A phenylalanine on one of the target's strands was the landmark of this site, with residues from all three CDR loops of the starting nanobody gathered around its ring. The target was a DUF4286 domain-containing protein from Flavobacteriaceae. All structures and binding effects described here were computed, and none was measured.

Target sequence: MIIYNITMNIDESIHIEWLEWIKEYVQQILATNLFAKVVLIKVLVDEDMSGITYSVQYYVNSKLDLEVFQNKYYADFQSIALKRFGDKMLIFSTELELIEEFKFIKSQ

Starting nanobody: EVQLVESGGGLVQTGDSLRLSCAASGSIINIKNAAWFRQAPGKQRELVARVDGDGNIQYADFAKVRFTISRDTAKQTVYLQMSSLRPEDTAVYYCAVNDLIVFYWGQGTQVTVSS

In silico complex, binder last:
Amino acid sequence: MIIYNITMNIDESIHIEWLEWIKEYVQQILATNLFAKVVLIKVLVDEDMSGITYSVQYYVNSKLDLEVFQNKYYADFQSIALKRFGDKMLIFSTELELIEEFKFIKSQ
Amino acid sequence: EVQLVESGGGLVQTGDSLRLSCAASGSIINIKNAAWFRQAPGKQRELVARVDGDGNIQYADFAKVRFTISRDTAKQTVYLQMSSLRPEDTAVYYCAVNDLIVFYWGQGTQVTVSS
């Protein structure tokens, strides 16, 4: 399982519009069946100099599916986002591999 | 702990060049996701350039021809080469580095371009 993490710093002036847009985009992406889930996370920060930071984490079943996402959907996402939000949004990506999820096991 | 320190700003004349540097120290080993912003008095910050870990580079329209972002991962340093400077480039220039879900911001360096 690969987690494709996309971190975005959003200027306050576009925040509400961006939030509505990203939620709609995530629903469209989920309909492709490339992903086990998508998680939208707000990064809680105390600093005054930045906008609002979000992480959108795409849980992808395989490296091949990640390559499809990167080549077909993420490029379109970046192009649309740049046209709509321009210099008020900063985007970066990081690839993560999910090694293991732990659950507390009480019945011993 | 990550610290970012910008340098290379100053007072210059129209048409001059400057090279801004942003040195990262602490636990960051590779500066793969980095950007430069600027903020002029009374204006909101605006993106100048960014480079990501995949090698994608984005420039603002005003910077596309005149500015170049680069990085030296061995020195943990991000650069902004600015050419053909104009009075409208006068601003405080900030570097930013993204490490997973966290952004680190520098304190800024002043660039002043006189006619």

Numbering runs sequentially along each chain and follows no antibody scheme. The landmark was the target's Phe92. Each candidate was made from, and compared with, the parent sequence, meaning the best design at that point. Every edit was to the binder.

The first candidate changed phenylalanine 103 to alanine in CDR3, where the ring had rested against the target's Thr7, Asn9, Thr53, Leu90 and Phe92. Predicted affinity following this edit turned out lower, and the parent sequence stayed. No reliable pose emerged, probably because a methyl group could not fill the space between these strand residues.

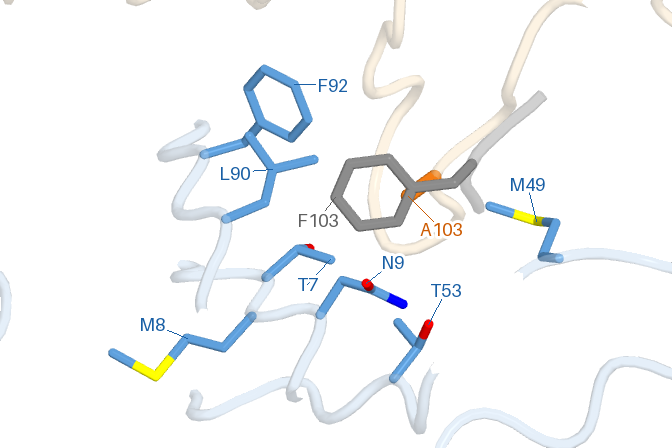
Phenylalanine 103 to alanine near the target's Thr7, Asn9, Thr53, Leu90 and Phe92, with the old side chain gray, the new one orange and target residues blue. These views use one predicted model apiece and draw its polar contacts as dashes; the text counts only contacts that most of the models share.

The next candidate combined valine 51 to isoleucine in CDR2 with leucine 100 to tyrosine in CDR3. Val51 had grazed the target's Phe92, while Leu100 had packed against Asn5, Thr94 and Leu96 and hydrogen-bonded through its backbone to Thr7. Introduced together, the edits improved the modelled affinity, and both entered the parent sequence. Ile51 still only grazed Phe92, whereas Tyr100 kept the leucine's contacts and added a hydrogen bond to the target's Gln57. Elsewhere, the binder's Arg45 gained a bond to the target's Ser50 backbone, and its Asn33 lost one to the Ser93 backbone. A larger ring with a polar tip plausibly suited this partly polar patch, but neither edit was isolated.

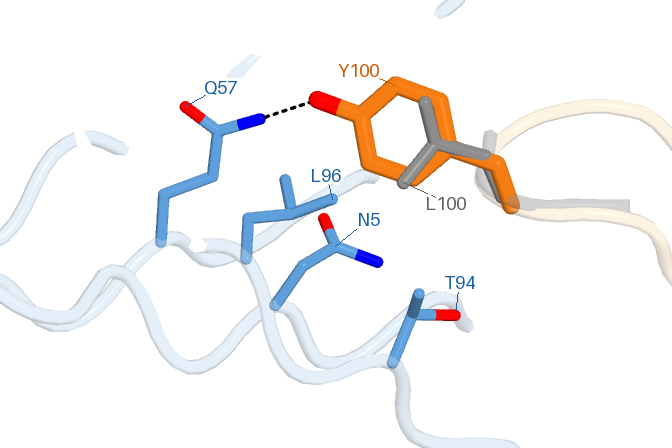
Leucine 100 to tyrosine beside the target's Asn5, Gln57, Thr94 and Leu96.

Asparagine 33 to glycine in CDR1 came with isoleucine 51 to valine. Asn33 had lain against the target's Phe92, which Ile51 just brushed. Due to these edits, the predicted interaction was severely undermined, and both were dropped. The binder could not be placed with confidence. Valine had been workable in the starting design, so suspicion fell on the glycine, though without proof.

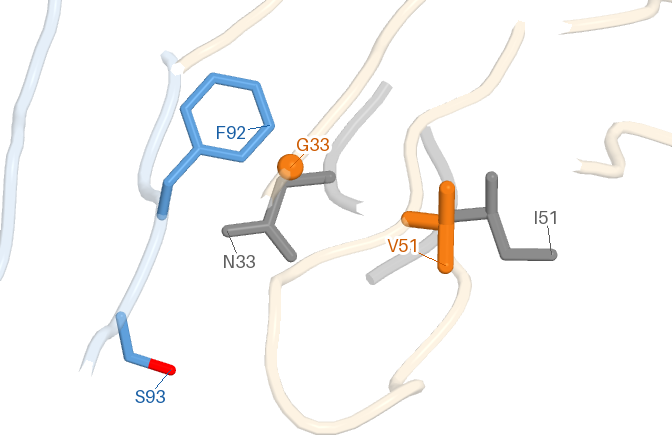
Asparagine 33 to glycine and isoleucine 51 to valine near the target's Phe92 and Ser93.

Aspartate 52 to glutamate in CDR2 was paired with asparagine 98 to glycine in CDR3. Both original residues had packed against the target's Phe92. The pair pushed computed binding far downward and was discarded. No dependable pose remained. Lengthening one neighbor of the ring while removing another may have spoiled the fit, but their separate effects were unknown.

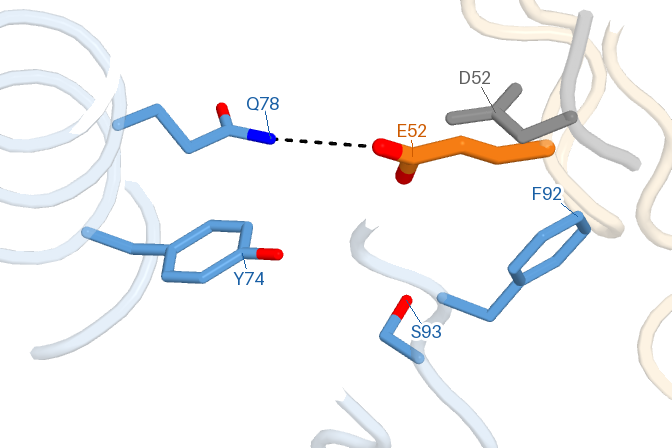
Aspartate 52 to glutamate with the target's Tyr74, Gln78, Phe92 and Ser93.

Tyrosine 100 to glycine removed the side chain that had covered the target's Asn5, Thr94 and Leu96 and bonded to Gln57. Predicted affinity turned out much lower, so tyrosine stayed. The model found no convincing pose. Glycine could in principle have kept the backbone bond to Thr7, which suggested that side-chain packing, and perhaps loop stiffness, mattered too.

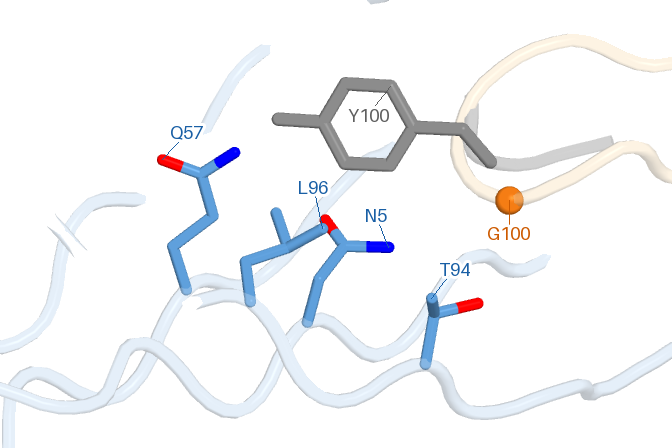
Tyrosine 100 to glycine beside the target's Asn5, Gln57, Thr94 and Leu96.

Alanine 34 to phenylalanine enlarged a CDR1 residue that had made only glancing contact with the target's Phe92. Introduced into the binder, it badly compromised the expected affinity and was rejected. The placement became uncertain, perhaps because a ring needed more room than this position offered.

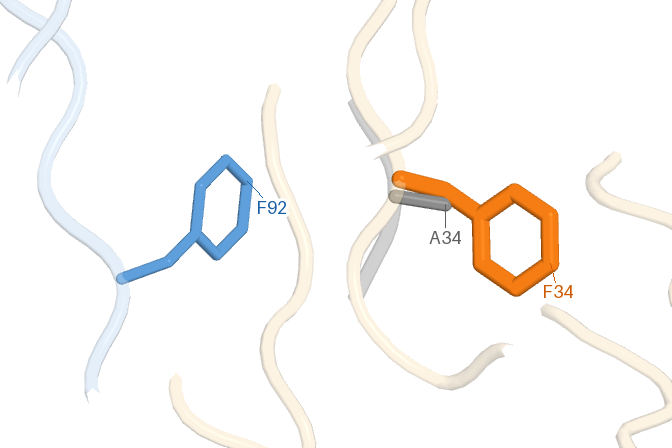
Alanine 34 to phenylalanine near the target's Phe92.

Tyrosine 100 to tryptophan put a larger aromatic where tyrosine had met the target's Asn5, Gln57, Thr94 and Leu96. The modelled interaction was essentially undisturbed, and the parent sequence kept tyrosine. Tryptophan preserved the packing and the backbone bond to Thr7 but lacked the bond to Gln57. That bond therefore seemed dispensable when a broad ring covered the patch.

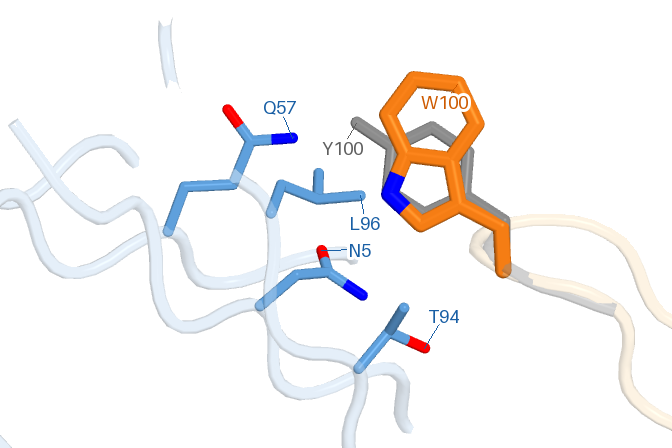
Tyrosine 100 to tryptophan beside the target's Asn5, Gln57, Thr94 and Leu96.

Arginine 50 to serine shortened a CDR2 side chain that had stretched across the target's Leu90 and Phe92. This moved predicted binding neither way to speak of, and arginine was retained. Serine merely brushed Phe92, so the arginine's charge and packing apparently contributed little on balance.

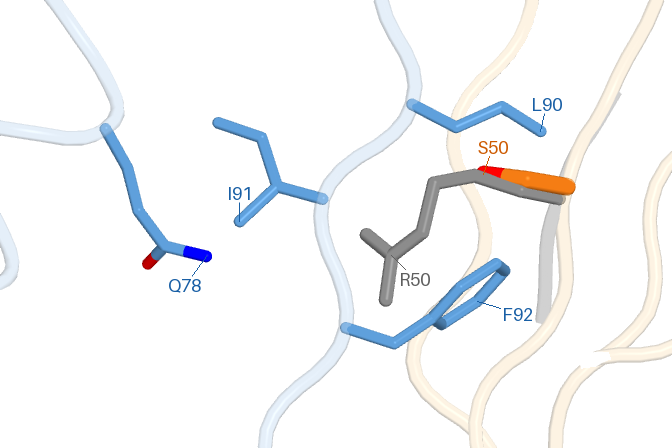
Arginine 50 to serine with the target's Gln78, Leu90, Ile91 and Phe92.

Valine 102 to isoleucine altered a CDR3 residue with no lasting target contact. Computed affinity following the edit turned out higher, and Ile102 joined the parent sequence. It lightly touched the target's Val43 and Val45, suggesting that the extra carbon brought a greasy side chain just within reach of a hydrophobic loop.

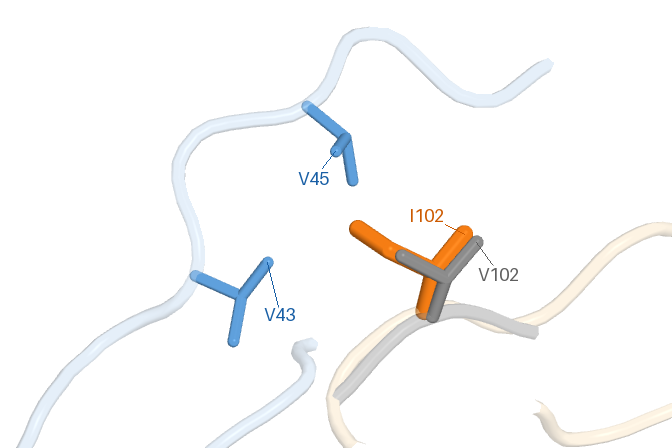
Valine 102 to isoleucine near the target's Val43 and Val45.

Phenylalanine 103 to leucine replaced the ring spanning the target's Thr7, Asn9, Thr53, Leu90 and Phe92. The edit compromised predicted affinity and was not kept. Leucine reached only Asn9 and Phe92. The binder's Asn33 regained its bond to the Ser93 backbone, but Asp52 lost its packing on Phe92 and Arg45 lost a salt bridge to the target's Asp11. Hydrophobicity alone seemed insufficient without the ring's breadth.

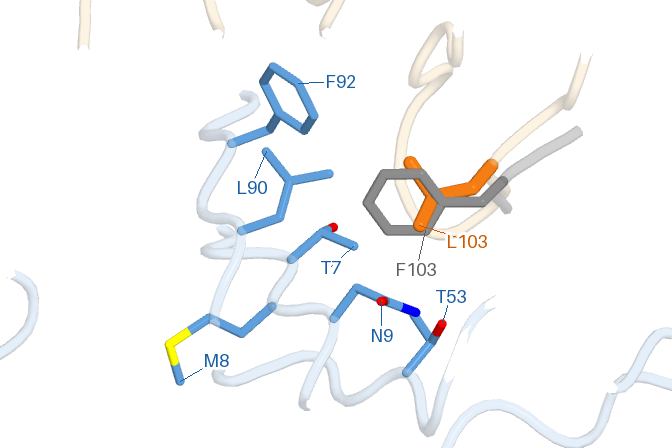
Phenylalanine 103 to leucine among the target's Thr7, Asn9, Thr53, Leu90 and Phe92.

Asparagine 98 to glycine was next combined with phenylalanine 103 to tyrosine. Both old residues had touched the target's Phe92, with Phe103 also covering the neighboring strand surface. Due to the pair, the modelled interaction was heavily undermined, and the parent sequence stood. No trustworthy pose was found. Gly98 had now appeared in two sharp declines, but never alone, and a poorly accommodated tyrosine hydroxyl could also have been responsible.

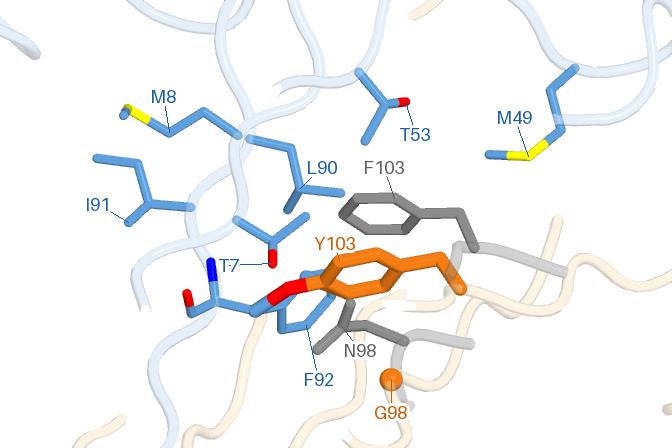
Phenylalanine 103 to tyrosine and asparagine 98 to glycine near the target's Thr7, Thr53, Leu90 and Phe92.

Arginine 50 to valine placed a branched hydrophobe where arginine had lain over the target's Leu90 and Phe92. It drove expected binding steeply downward and was set aside. The binder had no well-defined placement. Since serine had been tolerated in an earlier parent sequence, lost length or charge was an unlikely explanation. Valine's branching or lack of polarity may have been at fault.

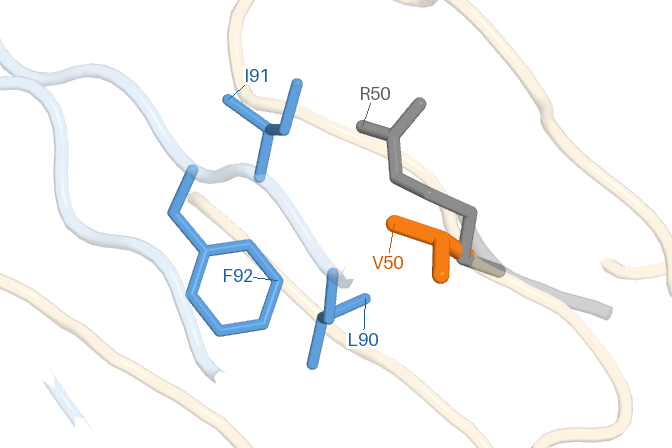
Arginine 50 to valine with the target's Leu90, Ile91 and Phe92.

Isoleucine 101 to leucine reshaped the CDR3 side chain resting on the target's Val43. Predicted affinity turned out higher, and Leu101 was carried into the parent sequence. It still packed on Val43, while the binder's Arg45 shifted its hydrogen bond from the backbone of the target's Ser50 to the side chain. These contacts did not clearly explain the gain.

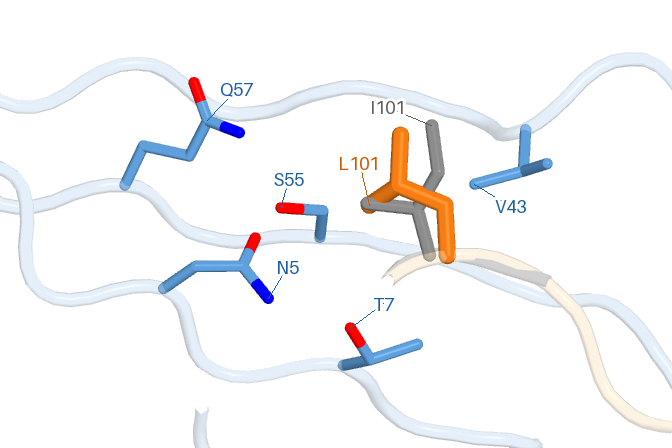
Isoleucine 101 to leucine with the target's Asn5, Thr7, Val43, Ser55 and Gln57.

Asparagine 33 to alanine accompanied leucine 101 to phenylalanine, at positions that had contacted the target's Phe92 and Val43, respectively. Together they greatly compromised the computed affinity, and neither was adopted. The pose could not be established. Lost packing at 33 or crowding at 101 could each have accounted for it.

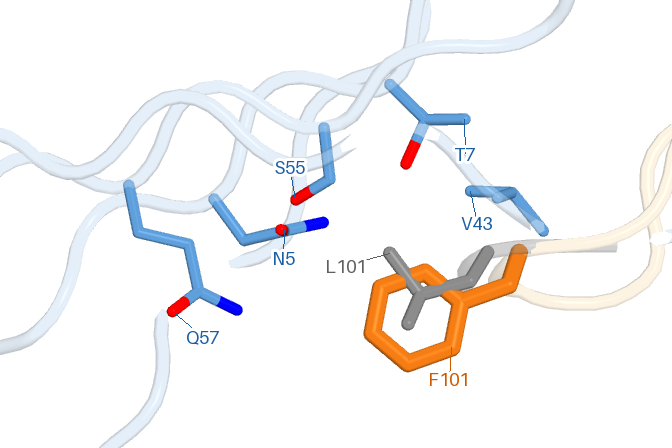
Leucine 101 to phenylalanine with the target's Asn5, Thr7, Val43, Ser55 and Gln57.

Isoleucine 51 to valine was then joined with tyrosine 100 to glycine. Ile51 had skimmed the target's Phe92, and Tyr100 had covered the patch around Thr94. The predicted interaction was deeply undermined, leaving the parent sequence in place. Again there was no credible pose. Gly100 had done as much alone, so this revealed little about position 51.

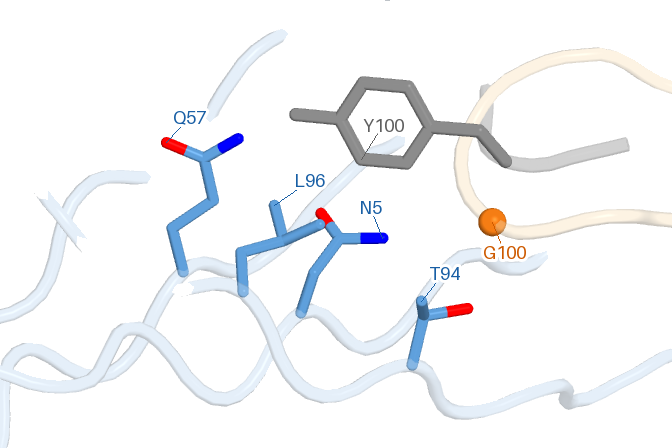
Tyrosine 100 to glycine near the target's Asn5, Gln57, Thr94 and Leu96.

Lysine 32 to tyrosine changed a CDR1 residue that had not consistently touched the target. It pushed modelled binding downward, and lysine stayed. Tyrosine made no stable contact either, and the binder's Arg45 lost its bond to the target's Ser50. Any effect was presumably indirect.

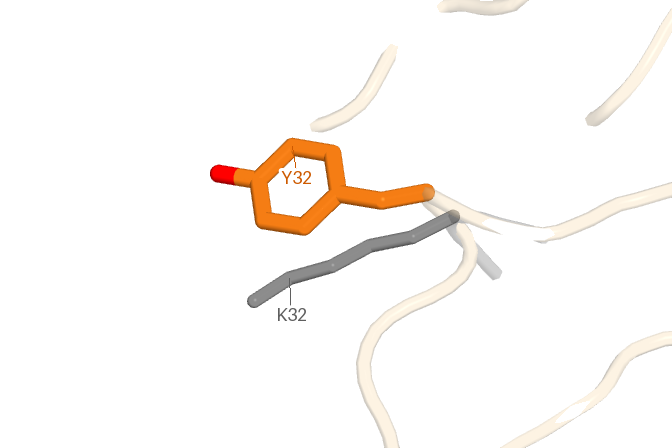
Lysine 32 to tyrosine, with no target residue near enough to be drawn.

Alanine 34 to valine added modest bulk where alanine had grazed the target's Phe92. Expected affinity turned out lower, so alanine remained. Valine also just grazed the ring. The binder's Asn33 recovered its bond to the Ser93 backbone, but Arg50 lost its packing on the target's Leu90. Alongside the larger drop with phenylalanine, this suggested that bulk at 34 disturbed its neighbors.

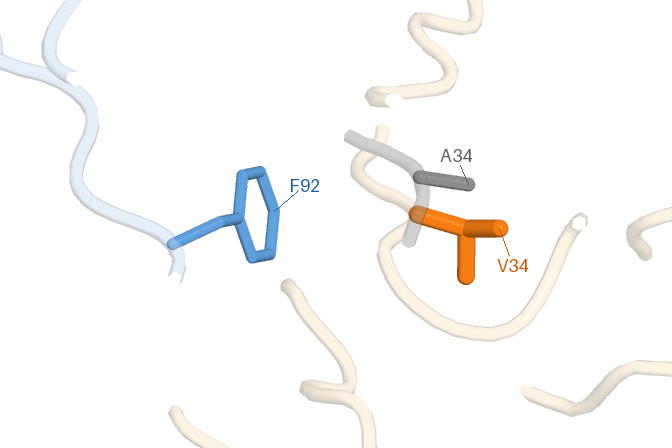
Alanine 34 to valine near the target's Phe92.

Glutamine 58 to isoleucine in CDR2 came with tyrosine 100 to leucine. Gln58 had packed on the target's helical Leu82, and Tyr100 had bonded to Gln57 while covering Asn5, Thr94 and Leu96. The edits compromised predicted affinity and were left out. Ile58 made no lasting contact, and Leu100 kept the packing and the backbone bond to Thr7 but not the Gln57 bond. Either change could have contributed.

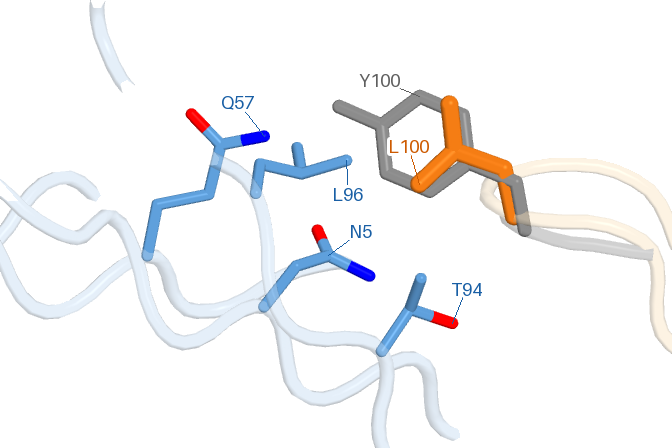
Tyrosine 100 to leucine beside the target's Asn5, Gln57, Thr94 and Leu96.

The best design overall carried valine 51 to isoleucine, leucine 100 to tyrosine, isoleucine 101 to leucine and valine 102 to isoleucine. Its predicted binding was far better than that of the starting nanobody, although confidence in the interface was only moderate.

Final nanobody: EVQLVESGGGLVQTGDSLRLSCAASGSIINIKNAAWFRQAPGKQRELVARIDGDGNIQYADFAKVRFTISRDTAKQTVYLQMSSLRPEDTAVYYCAVNDYLIFYWGQGTQVTVSS

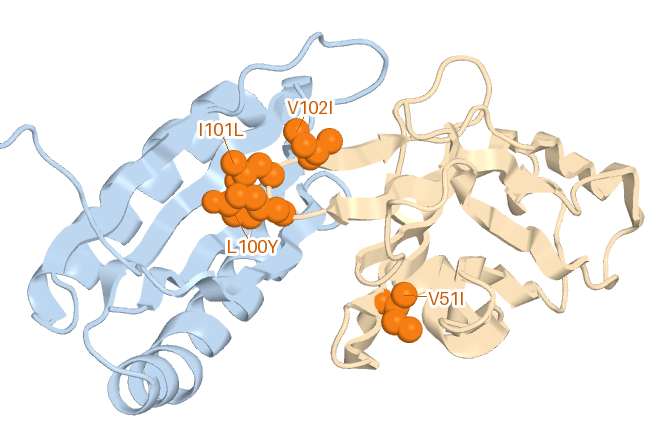
The whole final complex, with the target pale blue, the binder pale orange and the side chains that differ from the start as orange spheres.

For this target, the predictions favored a CDR3 that covered the strand surface with well-fitted side chains. That meant phenylalanine at binder position 103 against the target's Leu90 and Phe92, and tyrosine or tryptophan at 100 over Asn5, Thr94 and Leu96. Leucine at 101 and isoleucine at 102 suited the loop around the target's Val43 and Val45. Near Phe92, they favored a small alanine at 34 and arginine or serine at 50. The binder's Asn33, Asp52, Gln58 and Asn98 looked worth keeping, though they were edited only in pairs. Framework contacts, including Phe37 with the target's Leu90 and Arg45 with Asn9 and Ser50, went untested. The predictions argued against smaller side chains at 103, glycine at 100, bulk at 34, valine at 50 and tyrosine at 32.